Redesigning a minibinder for a ChrB domain protein

The target is a ChrB N-terminal domain-containing protein from Chloroflexota, possibly a single domain of it. The site combines a helix rich in arginine and lysine that carries a tryptophan, an adjoining pair of strands linked by a loop, and neighboring helices of mixed charge.

Target sequence: MDWLLFTYWLPAEPSRKRVFVWRQLKKLGALSMEGAGWLIPNAEPFAMKIKDIYKSVEELEGTANLYSVSDFSEAQEQRAIQRFQHERDREYAEIIKECHKMLRHMERERQHQEFNFEEVQELEGDLEKINRWLAEARERDFWDVATREEVEELIREAETGLAAFTQETFERMQNLEPENGKDTDIDNIERRN

The starting binder, a helical protein of 84 residues: MDFDRAELYEEIKDMSPLQIRDKFEDFMEEQEDLIKDAAEDARIESGGSLNEDDLEFLRDVVEEAEEELGEFAEVAEEVLEERQ

Predicted complex (target, then binder):
């Protein structure tokens, strides 16, 4: 397949420009080639995004070069693909850890009977973050690594758990409110504790 | 250049205080991941022996992360104060 090799140079001062370009390359999922530059598939959306980084280097008064590379040995290409896939696996592993944290959080709240709106909002935020991380990792996942399926299964489990937690929270809030003149009594409170 | 205060303001201006805190925590985690990535890149390129350029780059990454976290906090504070 075709690859792009990106190299750049920036003035040593200010160093924040160097950090900025590096961040953009990491966000794109480009592979650092240990001083030889940065490698990425010559395919969309990567090809368009690397050109934006190219322009950024020039706007920062640096020099950038972008080369098409097609003369890889099969062994070199397979190592590059494996490194690219390995980065995605690490990203998915972080998402998996976050899913497990959310699932454990919900389980603790269920065990302690802590069903309240603040917990629902926190869990909704956790799930939103997890979905955003997955979407970003998917954009970089040119080869669609198998670990993605485990992530998606855990997300479905987290979604199901959150829906149940949210429903239980609403039901408990309704039971605490008077219903046609009913009052919350002491027996109800004691049984919940 | 990377961090846009006006874009952040527009993004969080209608969020609840809890949502803003959650977004700040997400931003902190992103900065931590970038620092970990920088350390790993430096370790790989050096073969496990960091030179002065590697250490300076790592300091630069940490310093930029601290600056961006501070700017996030300032924008969040502006949004919350405007509601007073």
């Amino acid at each position: 397949m075709d690859w792009l090799l990106f190299t750049y140079w920036l003035p040593a001062e200010p160093s924040r420009k160097r950090v900025f370009v590096w961040r953009q390359l990491k966000k794109l999922g480009a592979l650092s080639m240990e001083g030889a530059g940065w490698l990425i598939p010559n395919a969309e959306p990567f090809a368009m995004k690397i050109k934006d980084i190219y322009k950024s280097v020039e706007e920062l008064e640096g020099t950038a070069n972008l080369y098409s590379v097609s003369d890889f040995s099969e062994a070199q290409e397979q190592r590059a693909i494996q490194r690219f896939q390995h980065e995605r696996d690490r990203e998915y592993a972080e998402i998996i850890k976050e899913c497990h944290k959310m699932l454990r959080h919900m389980e603790r709240e269920r065990q302690h009977q802590e069903f309240n709106f603040e917990e629902v909002q926190e869990l909704e935020g956790d799930l939103e973050k997890i979905n955003r991380w997955l979407a970003e990792a998917r954009e970089r996942d040119f080869w669609d690594v198998a670990t993605r399926e485990e992530v998606e299964e855990l997300i479905r489990e987290a979604e199901t758990g959150l829906a149940a937690f949210t429903q239980e929270t609403f039901e408990r809030m309704q039971n605490l409110e008077p219903e046609n003149g009913k009052d919350t009594d002491i027996d109800n409170i004691e049984r919940r504790n | 250049m990377d961090f846009d205060r006006a874009e952040l303001y527009e993004e969080i201006k209608d969020m609840s205080p809890l949502q803003i805190r959650d977004k700040f925590e997400d931003f902190m985690e992103e900065q931590e991941d970038l620092i970990k990535d920088a350390a790993e890149d430096a370790r790989i390129e050096s073969g496990g022996s960091l030179n002065e350029d590697d250490l300076e780059f790592l300091r630069d990454v940490v310093e930029e992360a601290e600056e961006e976290l501070g700017e996030f906090a300032e924008v969040a504070e502006e949004v919350l104060e405007e509601r007073q």

Every structure and binding outcome here is computed, and none comes from an experiment. Each variant is made from the baseline, the best design up to that point, and compared with it.

What does M1G do to the binder's first residue, which rests against target Phe20? The variant is predicted to bind much more tightly and becomes the baseline. Gly1 only grazes target Arg23, but the binder shifts, bringing its Gln19 to target Glu122 and its Asp26 to target Lys101. The gain may come from this new placement.

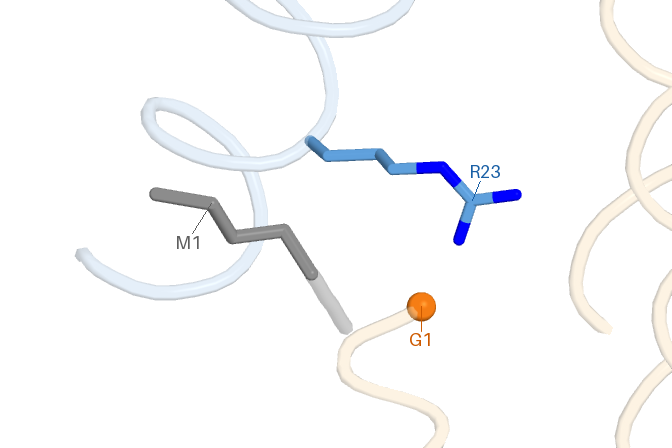
M1G near target Arg23, with the old side chain in gray, the new residue in orange and the target in blue. In every panel, a dashed line is a polar contact in that particular model; a bond that most other predictions lack is treated as absent in the text.

What about E56Y, where the glutamate hydrogen-bonds to target Ser15? Predicted binding is weaker. The tyrosine finds no lasting partner, and binder Glu64 stops leaning on target Arg16. The ring seems a poor replacement for the polar contact.

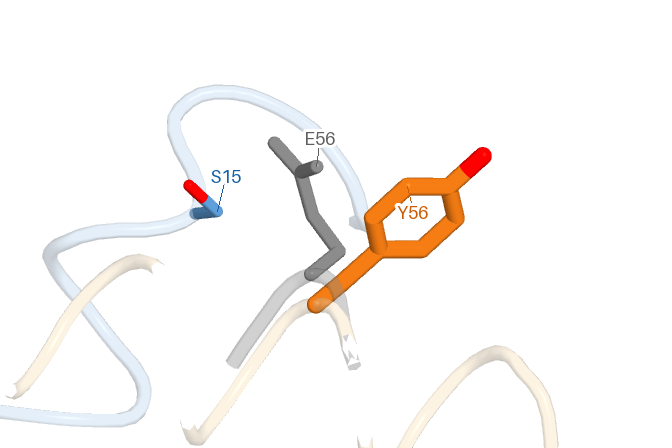
E56Y beside target Ser15.

How do E30N and A38K fare, when the glutamate skims target Lys129 and Trp133 and the alanine sits against target Trp22? This variant is predicted to bind much more weakly, with no reliable placement on the target. A long, charged lysine may fit badly beside the tryptophan, though the edits are not tested separately.

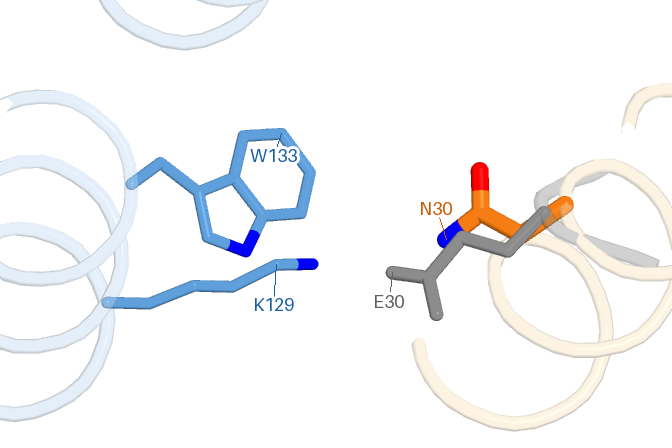
E30N overlaid on the baseline pose, with target Lys129 and Trp133.

What follows from M15D, Q19H, E32R and E56Q together? Binder Met15 and Glu32 have no regular partners, while Gln19 and Glu56 hydrogen-bond to target Glu122 and Ser15, respectively. The prediction is much weaker binding. The complex is too uncertain for its contacts to explain the loss.

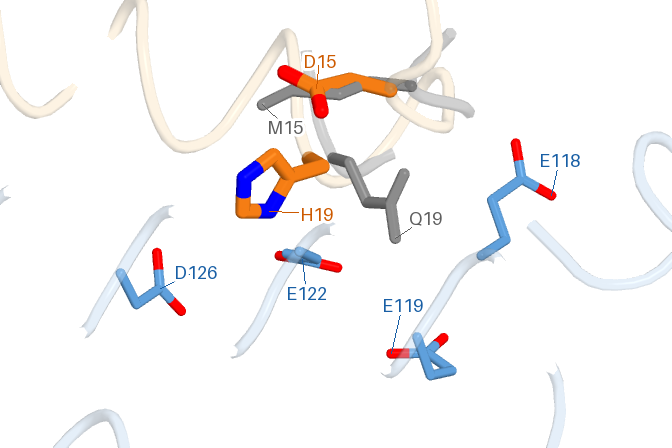
Q19H and M15D overlaid on the baseline pose, near target Glu118, Glu119, Glu122 and Asp126.

What if A38Q and I44P replace the residues lying against target Trp22 and Met33? Binding is expected to be much weaker, and no convincing pose emerges. Proline may disrupt the binder's second helix, and glutamine may crowd the tryptophan.

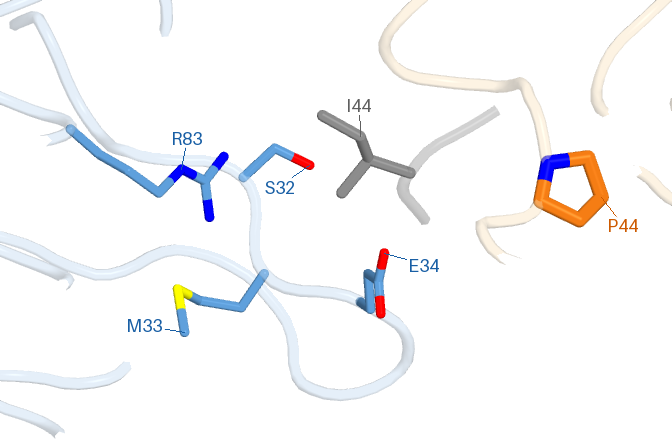
I44P overlaid on the baseline pose, with target Ser32, Met33, Glu34 and Arg83.

How does the binder respond to M15K with F57Y? Its Met15 has no stable contact, but its Phe57 nestles among target Arg18, Val19 and Trp22. The variant is predicted to bind much more weakly and cannot be placed with confidence. Burying a hydroxyl could be costly, although the lysine may also contribute.

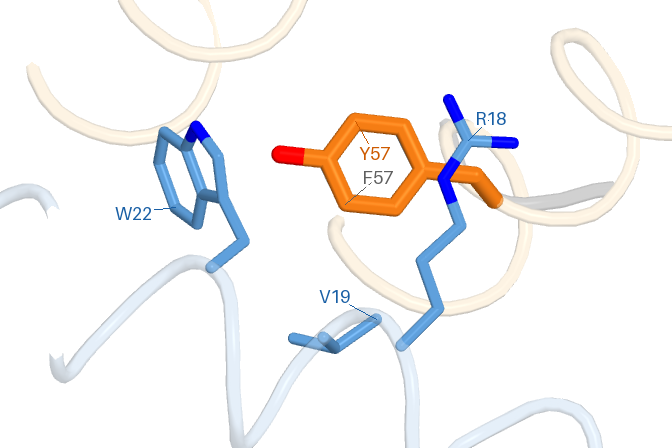
F57Y overlaid on the baseline pose, among target Arg18, Val19 and Trp22.

What does D26Y do, given that the aspartate pairs with target Lys101 and Lys129 but also sits near the like-charged Glu98? Modelled binding is much weaker. The tyrosine lies against target Lys129 and Arg132, and the binder moves, losing contacts with target Glu122 and Met33. The salt bridges probably outweigh the nearby repulsion.

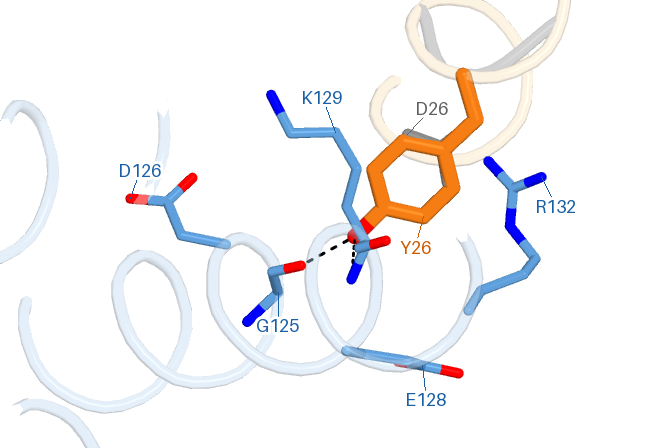
D26Y with target residues including Asp126, Lys129 and Arg132.

What happens with G1M, D2P, F57L and R83G? Binder Gly1 grazes target Arg23, Asp2 pairs with target Lys27, Phe57 covers target Arg18, Val19 and Trp22, and binder Arg83 has no steady partner. The combination is predicted to bind more weakly. In a shifted pose, the methionine returns to target Phe20, the proline loses the salt bridge, and the leucine reaches only Trp22. Reduced packing and reversal of M1G are both plausible causes.

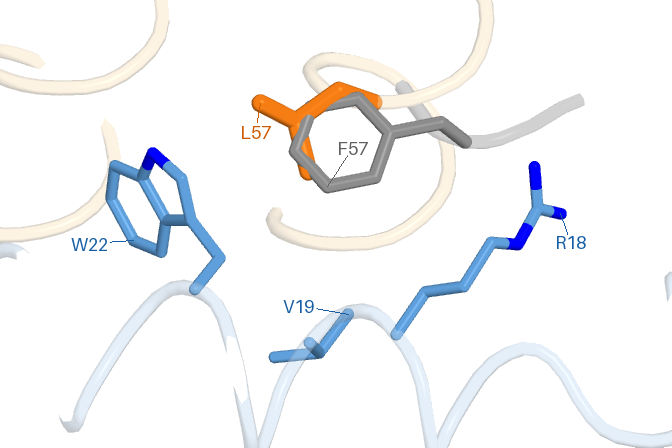
F57L beside target Arg18, Val19 and Trp22.

What comes of L34V, D41E, F57M and D60K? The first three original residues all touch target Trp22, with binder Asp41 also hydrogen-bonding to it and pairing with target Lys26. Binder Asp60 meets target Ser15 and Arg16. Much weaker binding is predicted, without a dependable pose. Reshaping the tryptophan's surroundings may be responsible, as may putting a lysine near Arg16.

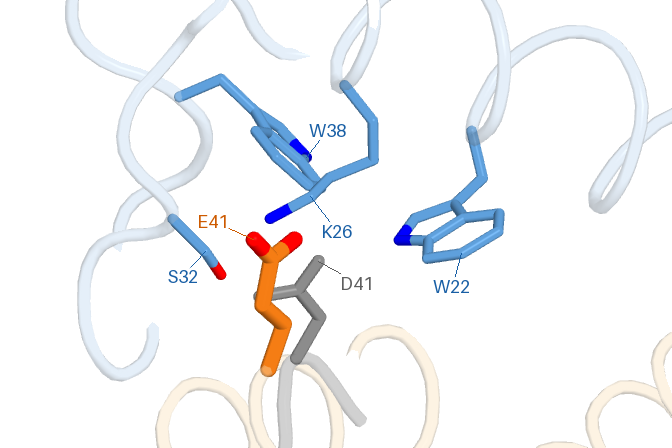
D41E overlaid on the baseline pose, with target Trp22, Lys26, Ser32 and Trp38.

And F57Q alone, replacing the ring that spans target Arg18, Val19 and Trp22? It is predicted to bind more weakly. Glutamine keeps only the Trp22 contact, and the binder shifts. New salt bridges to target Arg16 and Arg18 form elsewhere, but apparently cannot replace the ring's broad, nonpolar surface.

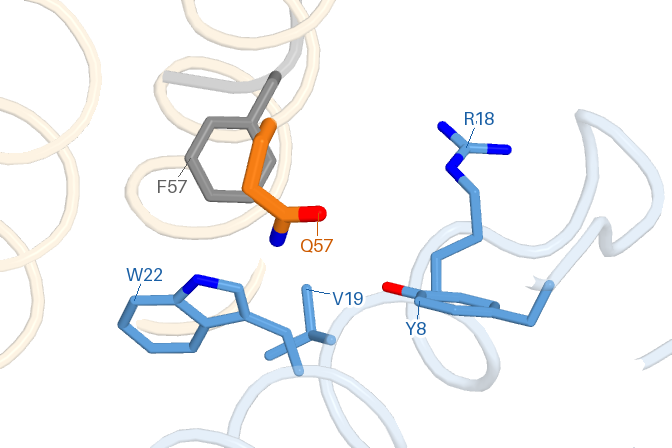
F57Q with target Tyr8, Arg18, Val19 and Trp22.

Does S16N matter, at a binder loop serine with no consistent target contact? Predicted binding is about the same, and the edit is not kept. Asparagine also finds no partner. The pose shifts and binder Asp2 loses its salt bridge to target Lys27, suggesting that this pair is dispensable.

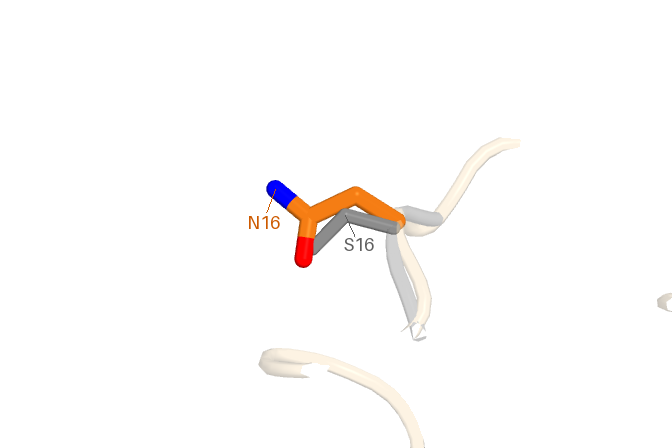
S16N, with no target residue close enough to show.

What do Q19H and E45Q bring? Binder Gln19 hydrogen-bonds to target Glu122, while binder Glu45 pairs with target Arg18 and hydrogen-bonds to target Trp38. This variant is predicted to bind much more tightly, and both edits join M1G in the baseline. The histidine keeps the Glu122 bond. Gln45 settles against target Ser32, Ala36 and Trp38, bonds to the backbone of Gly37, and makes a backbone-to-backbone hydrogen bond with Gly35. Elsewhere, binder Glu11 and Glu64 gain salt bridges to target Lys129 and Arg16. An amide can donate hydrogen bonds where a carboxylate cannot, which may suit this loop, but neither edit is tested alone.

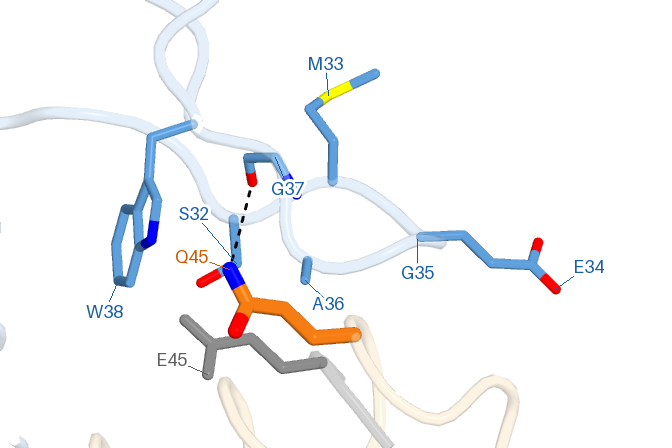
E45Q along the target segment from Ser32 to Trp38.

What changes when D2E lengthens the acid paired with target Lys27? Expected binding is essentially unchanged, so the baseline stays. The glutamate pairs with target Arg23 instead, in what looks like an even trade.

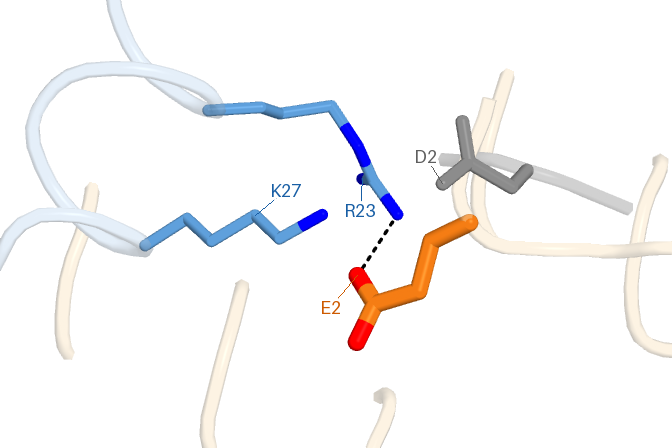
D2E with target Arg23 and Lys27.

What if E64D shortens the acid that lies against target Arg16 and Val19 and forms salt bridges with Arg16 and Arg23? The variant is predicted to bind more weakly. Aspartate retains both bridges and the Val19 contact but no longer packs against Arg16, and binder Glu11 loses target Lys129. The shorter reach may subtly alter the fit.

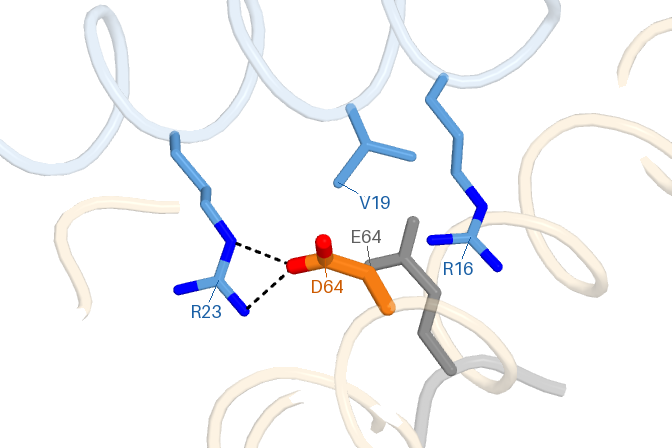
E64D beside target Arg16, Val19 and Arg23.

How about E64Q, which removes that same glutamate's charge but keeps its length? Predicted binding holds about level, and the edit is set aside. Glutamine only brushes the three target residues, while binder Glu68 picks up target Arg23. A charge at position 64 appears optional, perhaps because this neighbor compensates.

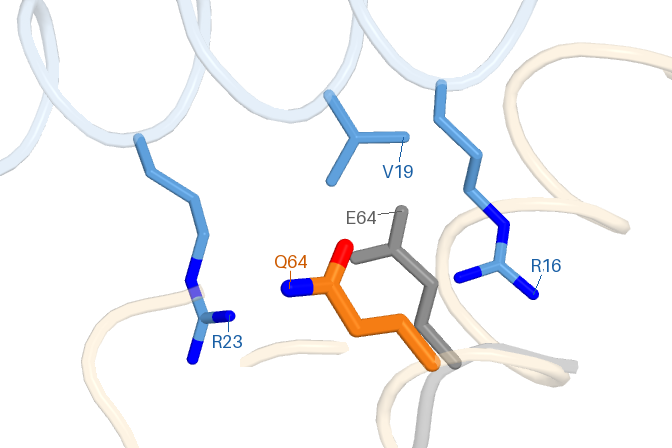
E64Q beside target Arg16, Val19 and Arg23.

What is the effect of M15F, Q31M, L34M and E64V? Binder Met15 and Gln31 lack steady contacts, Leu34 rests on target Trp22, and Glu64 meets target Arg16, Val19 and Arg23. The variant is predicted to bind more tightly, and all four edits enter the baseline. Binder Phe15 now lies against target Glu122, Met31 skims target Arg23, Met34 spans target Trp22 and Arg23, and Val64 covers target Arg16 and Val19. Binder Ser16 and His19 gain hydrogen bonds to target Glu122 and Asp126, respectively. Nonpolar packing, including against the carbon stems of charged residues, may explain the shared gain.

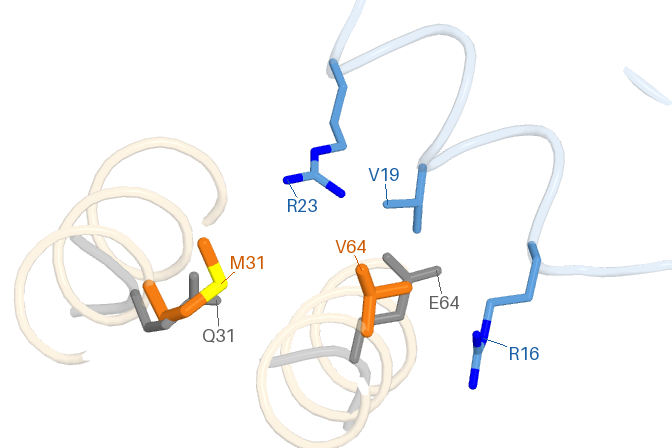
E64V and Q31M with target Arg16, Val19 and Arg23.

Where do D14L, M34Q, I44E and D60T lead? On the target, the old aspartate at 14 grazes Gln121, the methionine covers Trp22 and Arg23, the isoleucine meets Ser32 and Met33, and the aspartate at 60 hydrogen-bonds to Ser15. Weaker binding is predicted. The leucine finds no partner, and the other three keep much of the packing, but threonine loses the Ser15 bond and binder His19 loses target Asp126. Those losses, or polar groups at formerly nonpolar contacts, could account for the decline.

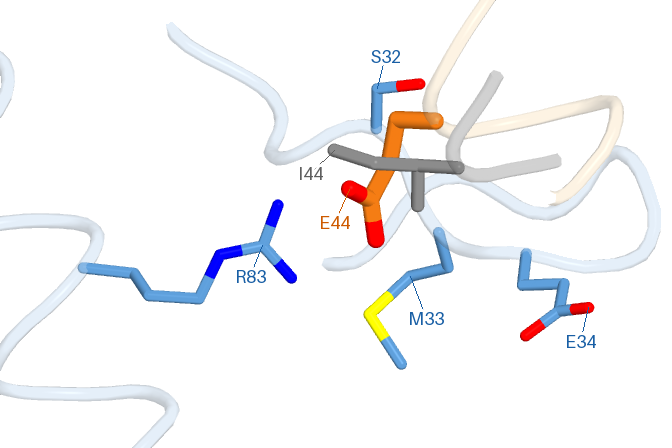
I44E near target Ser32, Met33, Glu34 and Arg83.

How do A38M, E56D, D60E and E63D compare? Binder Ala38 touches target Trp22, Glu56 now has no stable partner, Asp60 meets target Ser15 and Arg16, and Glu63 pairs with that arginine. This variant is predicted to bind more weakly. Methionine still touches Trp22 and binder Asp56 grazes target Arg18, but Glu60 loses the Ser15 hydrogen bond and Asp63 scarcely reaches Arg16. Side-chain length seems to matter even with charge preserved, though the methionine's bulk may also count.

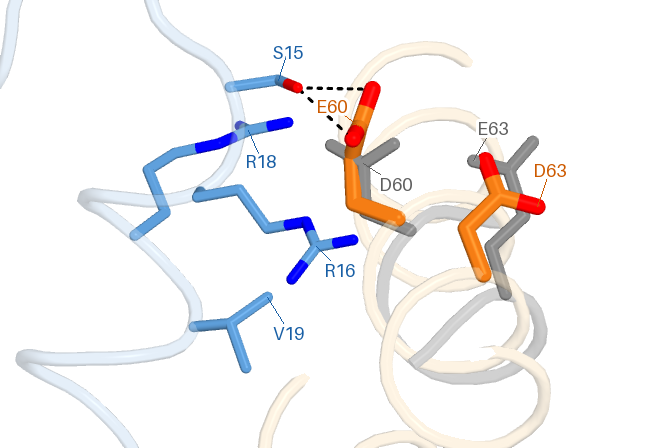
D60E and E63D with target Ser15, Arg16, Arg18 and Val19.

The best design overall carries M1G, M15F, Q19H, Q31M, L34M, E45Q and E64V. It is predicted to bind much more tightly than the start, with a confidently modelled interface.

Final sequence: GDFDRAELYEEIKDFSPLHIRDKFEDFMEEMEDMIKDAAEDARIQSGGSLNEDDLEFLRDVVEVAEEELGEFAEVAEEVLEERQ

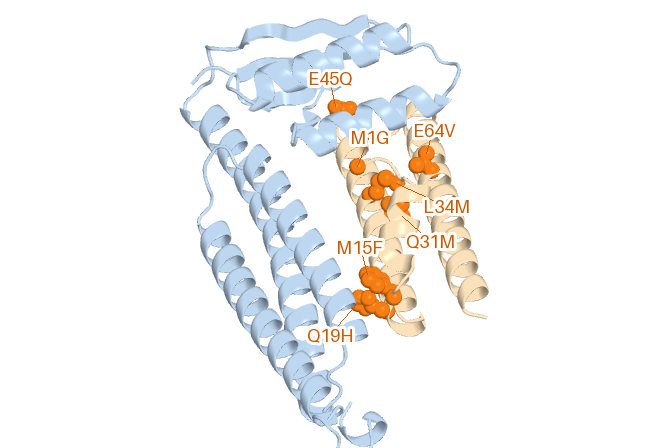
The final complex, with the target in pale blue, the binder in pale orange and side chains that differ from the start as orange spheres.

The predictions favor a binder that surrounds target Trp22 with phenylalanine at 57, a small residue at 38, a nonpolar one at 34 and a hydrogen-bonding aspartate at 41. Of these, only position 57 is tested alone. Around that core, they favor acids that reach their partners: binder Asp26 at target Lys101, Asp60 at target Ser15 and Glu63 at target Arg16. Glycine is preferred to methionine at binder position 1. Combined edits also support glutamine at 45 against the target's loop, phenylalanine at 15 and histidine at 19 beside target Glu122, and valine at 64 against target Val19.

The predictions argue against tyrosine at binder positions 26 and 56, glutamine at 57 and aspartate at 64. With less certainty, since these edits come in groups, they also discourage other replacements for Phe57, larger residues at 38, proline or glutamate at 44, and giving up the aspartate at 60.